Client: How does the starting design sit on its target, a nucleotidyltransferase family protein from Zobellella?

Target: MIEWSLSERELVLSLLRRHLPPEIRVSVFGSRTKAGKSRPYSDLDLLLTGPDKIPRALLFQLEEAFEQSTLPYRVDIVDAHRISPSFLAAILEDGTELDWRATA

Starting minibinder: MKTRNLVRKDDDGNTVYMRFVQEGDEIRVYVAIENENPASDYGGSVIVRFDADDIDIDNVTDEDLQRILRIARPKIAEKVRRKLQ

The predicted pose of the binder on its target:
């Protein structure tokens, strides 16, 4: 479903666990969830949903963590409570929820 | 590494959230723009880069803000366009 390597997945999950409180749900959307639509360096698009708006400082810290990581592409982080309801609905139709709190 | 977070209003009343990260000779500015009225269609951020001597992050002027926004707004528009495809 999501177009990423195993090592990319593990890196993303580790950064989410390190930076996010457990009540935040994470979904992947955009080109990496659509077969044949992503390039090797396409952004990874994440939708984060908390009980309310996620503090901007937390979002910036997470964005910086991804920027400083070895991930070969950018991670774009969108807060579900900071977008229009119609955009959120569109994301949720095509998105894939990420089980980021569980480990193998 | 030196960092600073700032919040400003643009001329249209949108809230501009910025995080400056200065490392050596370069500054990265993470920019998120939130519409004052209904929630922003984007909801994420873009990065704008400057040389360290282009902006004093301890004294960000109105001119500096305009330079940042001139670069950030097209980047945000492009991201919105891509996400709506």
């Amino acid at each position: 479903m999501i177009e990423w390597s195993l090592s990319e997945r593990e890196l993303v999950l580790s950064l989410l666990r390190r930076h996010l409180p457990p009540e935040i749900r994470v979904s992947v959307f955009g080109s990496r969830t659509k077969a044949g639509k992503s390039r090797p360096y396409s952004d990874l698009d994440l939708l984060l949903t908390g009980p309310d708006k996620i503090p901007r400082a937390l979002l910036f810290q997470l964005e910086e963590a991804f920027e400083q990581s070895t991930l070969p592409y950018r991670v774009d982080i969108v807060d579900a409570h900071r977008i229009s309801p119609s955009f959120l609905a569109a994301i949720l139709e095509d998105g894939t929820e990420l089980d980021w709190r569980a480990t193998a | 590494m030196k960092t600073r977070n700032l919040v400003r209003k643009d001329d249209d009343g949108n809230t501009v959230y910025m995080r400056f990260v200065q490392e050596g000779d370069e500054i990265r500015v993470y920019v998120a723009i939130e519409n004052e009225n209904p929630a922003s269609d984007y909801g994420g951020s873009v990065i704008v880069r400057f040389d360290a001597d282009d902006i004093d992050i301890d004294n960000v002027t109105d001119e500096d803000l305009q330079r940042i926004l001139r670069i950030a707004r097209p980047k945000i528009a492009e991201k919105v366009r891509r996400k709506l495809q």

Consultant: The structures and outcomes are all computed predictions, not measurements. The binder's sheet lies across a target helix, with Tyr17, Arg19, Tyr30 and Ala32 covering target Phe60. A binder loop reaches target Ser84, while Lys79 and Lys83 on the binder's helix pair with target Asp76.

Client: What does Glu34Lys/Ile47Lys do, in binder strands 3 and 4?

Consultant: Predicted affinity decreases. Glu34 forms salt bridges with target Lys53 and Arg82, whereas Lys34 puts a positive charge beside Lys53. Lys47 pairs with target Glu67 but sits near Arg74. Repulsion plausibly outweighs the new pairing.

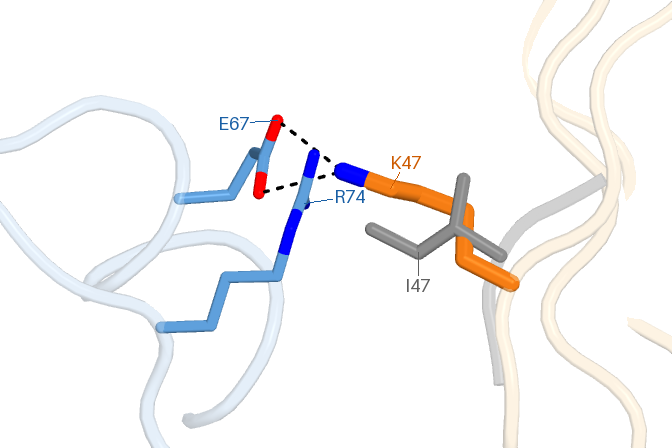
Ile47Lys beside target Glu67 and Arg74, with the old side chain gray, the new one orange and target residues blue. In every panel, a dashed line is a polar contact in that particular model; only those that persist from model to model count as bonds in the text.

Client: And Ala32Ile/Arg49Lys, in the same strands?

Consultant: It scores below the start. Ile32 keeps alanine's contact with target Phe60 but loses Arg56. Lys49 drops the salt bridge to target Glu67, perhaps for want of arginine's reach.

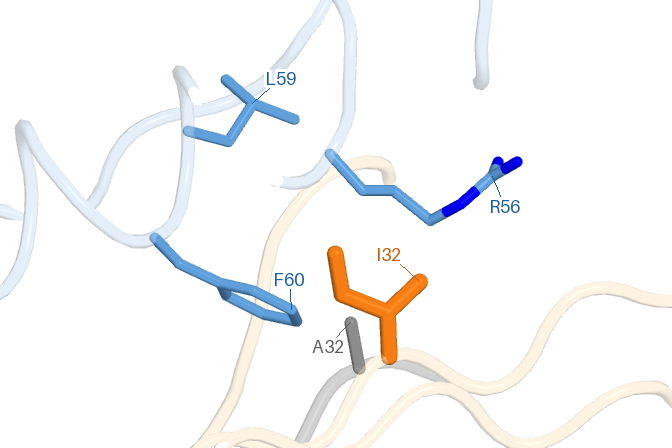
Ala32Ile with target Arg56, Leu59 and Phe60.

Client: What about Met18Leu/Asn35Asp, in strand 2 and a loop?

Consultant: The score is essentially unchanged, so the start remains the working design. Either side chain at 18 only grazes target Phe60, and neither at 35 holds a contact.

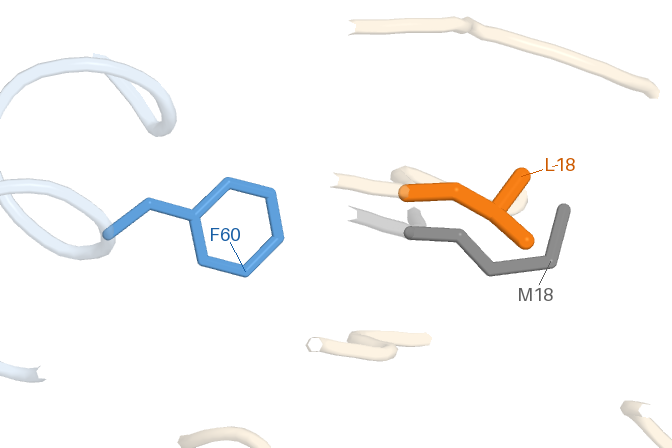
Met18Leu near target Phe60.

Client: How does Asn5Phe/Ile47Leu fare, in strands 1 and 4?

Consultant: It is expected to be a stronger binder and becomes the working design. Asn5 hardly reaches the target, but Phe5 packs against its Arg56 and Phe60, probably burying more nonpolar surface. Leu47 keeps target Glu67 and leaves Arg74. Their separate contributions are unknown.

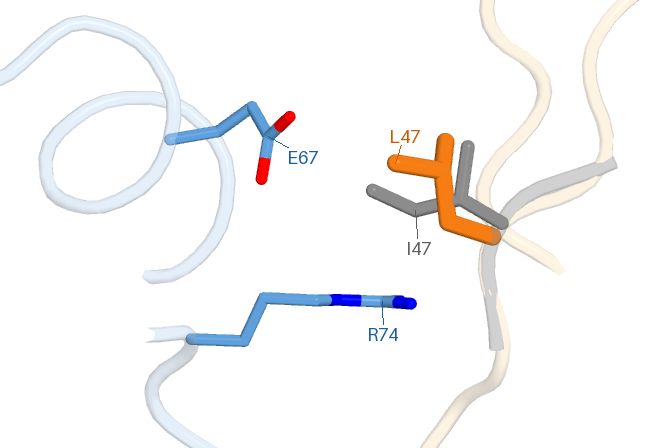
Ile47Leu with target Glu67 and Arg74.

Client: What happens with Arg28Asn/Glu34Met, both in strand 3?

Consultant: The calculation strongly disfavors it and cannot place the binder reliably. Arg28 pairs with target Glu64, and Glu34 with Lys53 and Arg82. Neutral replacements cannot form those salt bridges, which may explain the drop.

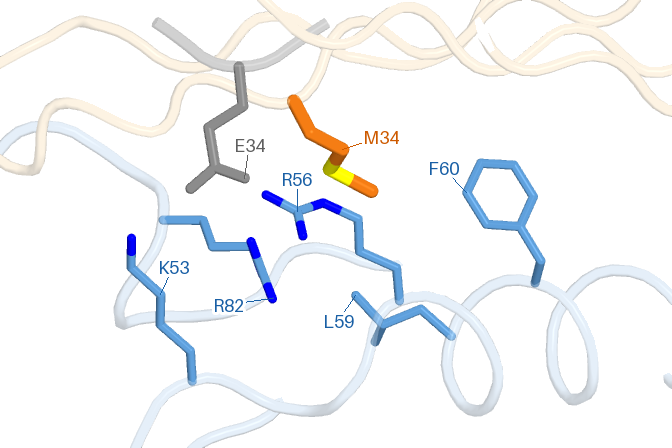
Glu34Met near target Lys53, Arg56 and Arg82.

Client: And Arg49His/Lys83Arg, in strand 4 and the helix?

Consultant: It is inferior by the score. The shorter His49 loses target Glu67. Lys83 bridges target Asp45 and Asp76, but Arg83 pairs only with Asp76, so charge alone may not suffice there.

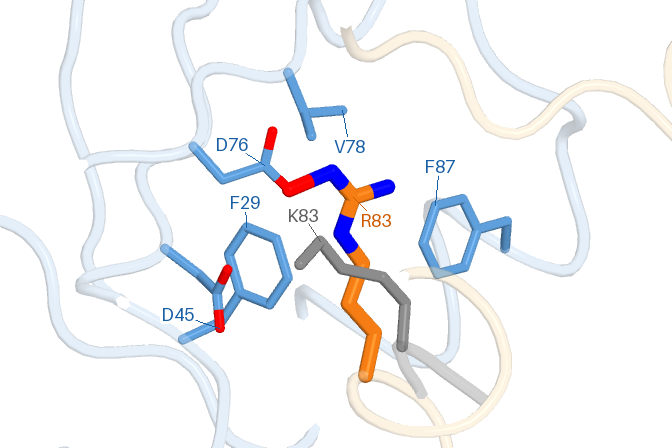
Lys83Arg with target Asp45, Asp76 and Phe87.

Client: What of Tyr30Asn/Lys83His, in strand 3 and the helix?

Consultant: Predicted affinity decreases sharply. Tyr30 lies over target Phe60, Glu63 and Glu64 and hydrogen-bonds to Glu64, while the small Asn30 retains only Phe60. His83, usually uncharged, gives up lysine's salt bridges. Either loss could matter.

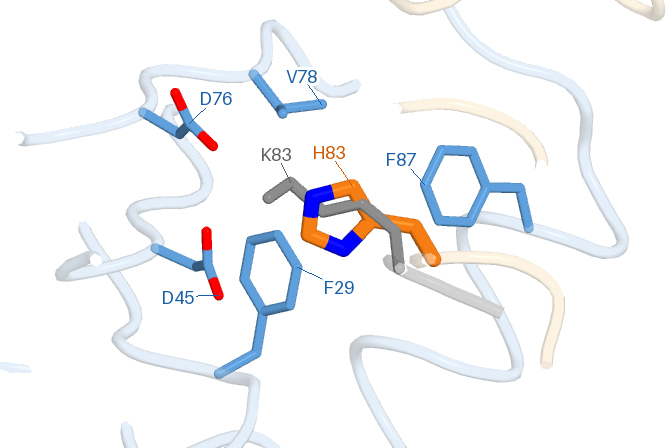
Lys83His with target Asp45, Asp76 and Phe87.

Client: How about Met18Leu/Ala39Lys, in strand 2 and the target-facing loop?

Consultant: This scores above the working design and takes its place. Ala39 just brushes target Ser84, whereas the long Lys39 packs against target Ile83 and hydrogen-bonds to the His81 backbone. Binder Glu36 also gains a salt bridge to target Lys53. Leu18 remains peripheral and appeared in an earlier neutral pair, so Lys39 is the likelier cause.

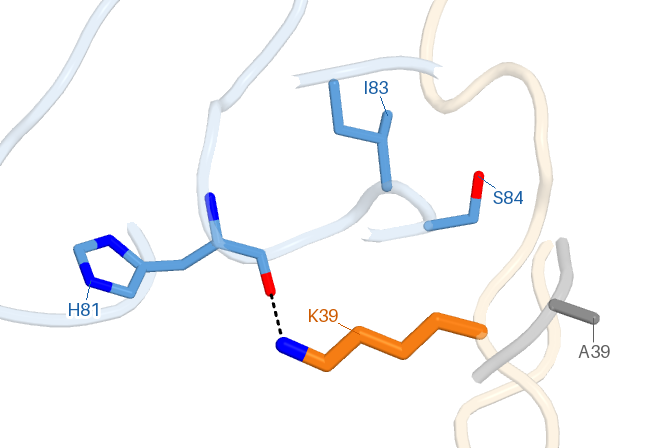
Ala39Lys with target His81, Ile83 and Ser84.

Client: What does Glu36Trp/Ser45Leu do in that loop?

Consultant: It is expected to be a much weaker binder, with no dependable placement on the target. Bulky hydrophobic side chains cannot reproduce Glu36's salt bridge to target Lys53 or Ser45's hydrogen bond to Glu63, and they may also crowd the interface.

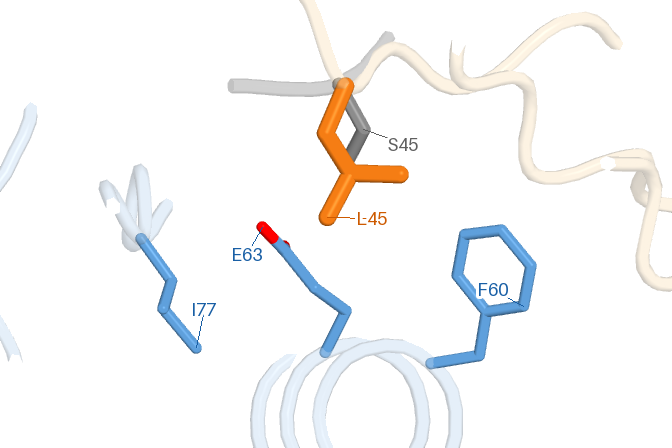
Ser45Leu near target Phe60, Glu63 and Ile77.

Client: And Glu36Leu/Ser40Asp, also in the loop?

Consultant: The calculation disfavors it. Leu36 loses target Lys53, and Asp40 lacks serine's backbone hydrogen bond to target Ser84. Lys39's bond to target His81 goes too, suggesting that the loop shifts.

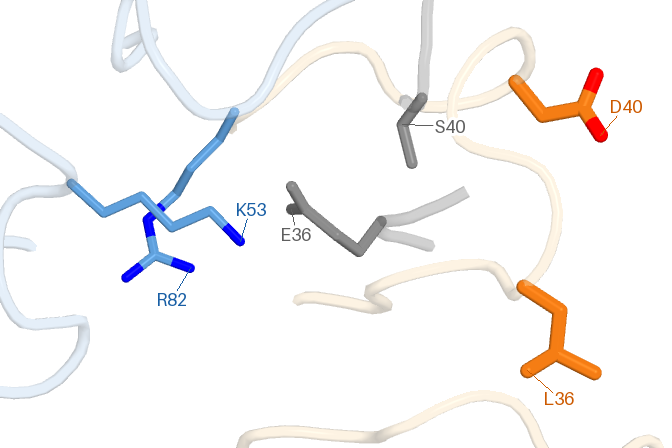
Ser40Asp/Glu36Leu with target Lys53 and Arg82.

Client: What about Leu18Lys/Glu23Gly, in strand 2?

Consultant: It scores below the working design. Position 18 stays marginal. Glycine removes a like-charge encounter with target Glu64, but also Glu23's hydrogen bond to Gln68. Binder Glu34 and Glu36 lose salt bridges to target Arg56 and Lys53, respectively, so the cost may be partly indirect.

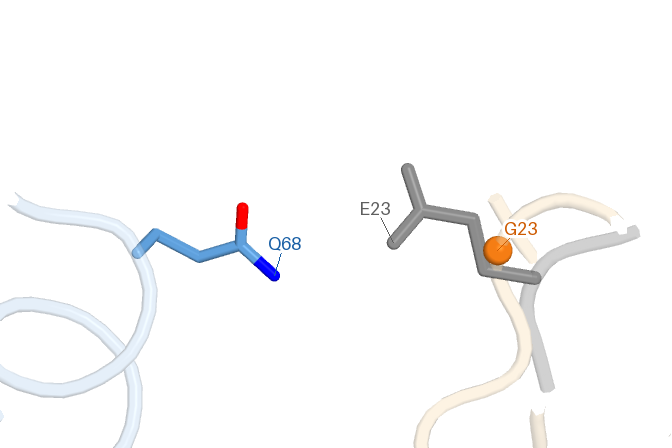
Glu23Gly near target Gln68.

Client: How does Arg19Met/Tyr30His/Gly44Phe fare, across strands 2 and 3 and the loop?

Consultant: Predicted affinity increases, making this the working design. Gly44 offers little contact, while Phe44 packs against target Asp76, Val78 and Phe87, plausibly filling a partly hydrophobic patch. Met19 keeps target Phe60 and adds Gln61, and His30 preserves tyrosine's packing and hydrogen bond. The gain belongs to the set, and comes despite Lys39 and Glu36 losing their partners.

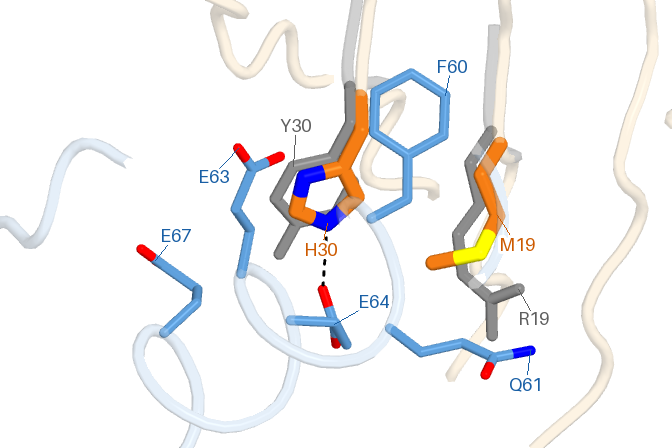
Tyr30His/Arg19Met with target Phe60, Gln61, Glu63 and Glu64.

Client: And Tyr17Val/Asp41Val, in strand 2 and the loop?

Consultant: It is expected to be a weaker binder. Val17 still meets target Arg56 and Phe60, though with a smaller side chain. Val41 loses the backbone hydrogen bond to target Ser84, and binder Tyr42 slips off Phe87. A branched residue may suit this loop's shape poorly.

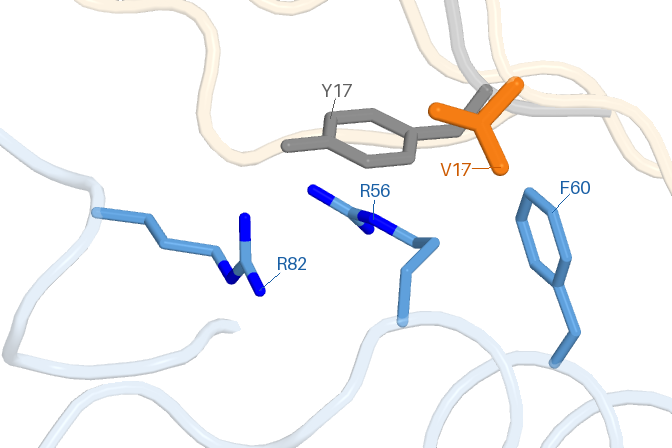
Tyr17Val with target Arg56, Phe60 and Arg82.

Client: What happens with Met19Gly/Lys39Ala, in strand 2 and the loop?

Consultant: Predicted affinity holds about level, and the working design stays. Lys39 now only skims target Ser84, so alanine has little to lose. Gly19 gives up most packing against target Phe60 and Gln61, and the contacts don't explain why that is tolerated.

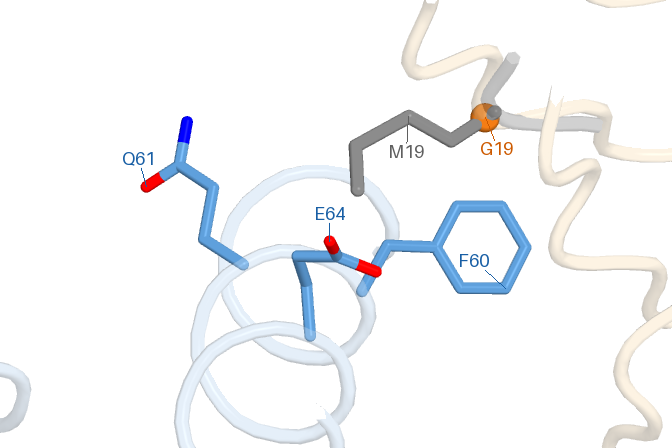
Met19Gly with target Phe60, Gln61 and Glu64.

Client: And Met19Gln/Val31Phe, in strands 2 and 3?

Consultant: It scores about the same and is not carried forward. Gln19 keeps target Phe60 but loses Gln61, and Phe31, like valine, scarcely reaches Phe60. Position 19 again looks permissive.

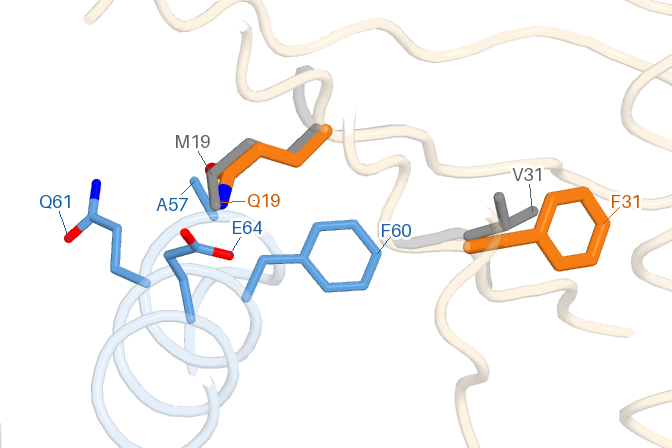
Met19Gln/Val31Phe near target Ala57, Phe60, Gln61 and Glu64.

Client: What does Arg28Tyr/Glu34Asp do in strand 3?

Consultant: It is inferior by the score. Tyr28 loses the salt bridge to target Glu64. The shorter Asp34 still pairs with target Arg82, but trades Arg56 for Lys53 and no longer packs against Arg82. Lost charge at 28 or lost reach at 34 could be responsible.

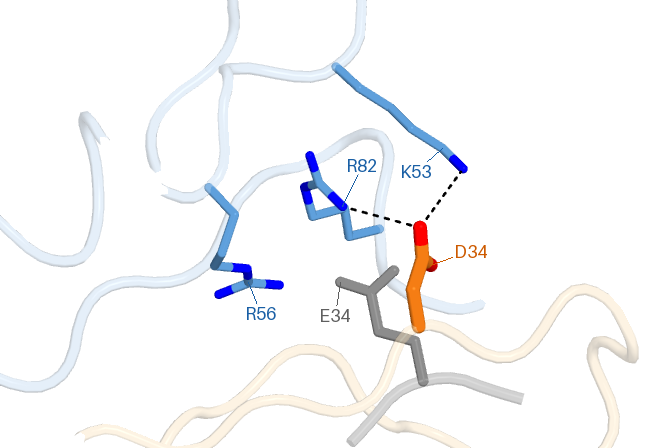
Glu34Asp with target Lys53, Arg56 and Arg82.

Client: Which design comes out best overall?

Consultant: The one carrying Asn5Phe/Met18Leu/Arg19Met/Tyr30His/Ala39Lys/Gly44Phe/Ile47Leu. It is expected to be a far stronger binder than the start, and its interface is confidently predicted.

Final design: MKTRFLVRKDDDGNTVYLMFVQEGDEIRVHVAIENENPKSDYGFSVLVRFDADDIDIDNVTDEDLQRILRIARPKIAEKVRRKLQ

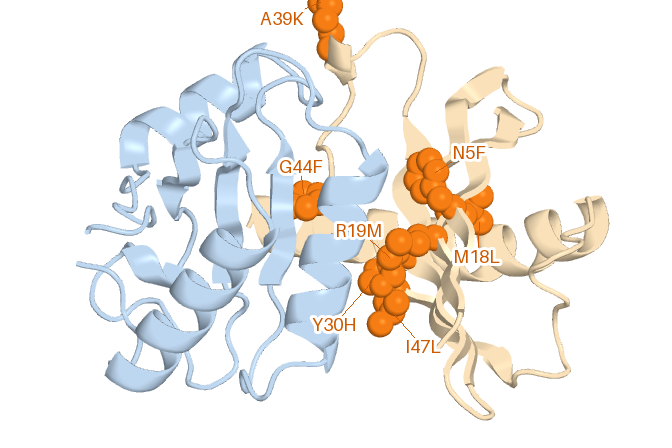
The whole final complex, with the target pale blue, the binder pale orange and side chains that differ from the start as orange spheres.

Client: So what does this target want from a binder?

Consultant: The predictions favor covering its hydrophobic patches and matching the charges around them, though replacements made together leave individual roles uncertain. Around target Phe60, that means rings at binder positions 5, 17 and 30, with tyrosine or histidine at 30 also hydrogen-bonding to Glu64, and a small Ala32. Binder Phe44 covers target Val78 and Phe87.

For the charges, they favor binder Glu34 facing target Arg56 and Arg82, Arg28 facing Glu64, Arg49 facing Glu67, and Lys83 facing Asp45 and Asp76, supported by Lys79. The loop does best keeping its backbone bonds to target Ser84 and Ser45's bond to Glu63. Binder positions 19 and 39 look tolerant in the final design.

The calculation disfavors designs that put positive charge near target Lys53 and Arg74, shorten or neutralize the salt-bridging side chains, or swap polar loop residues for hydrophobic ones.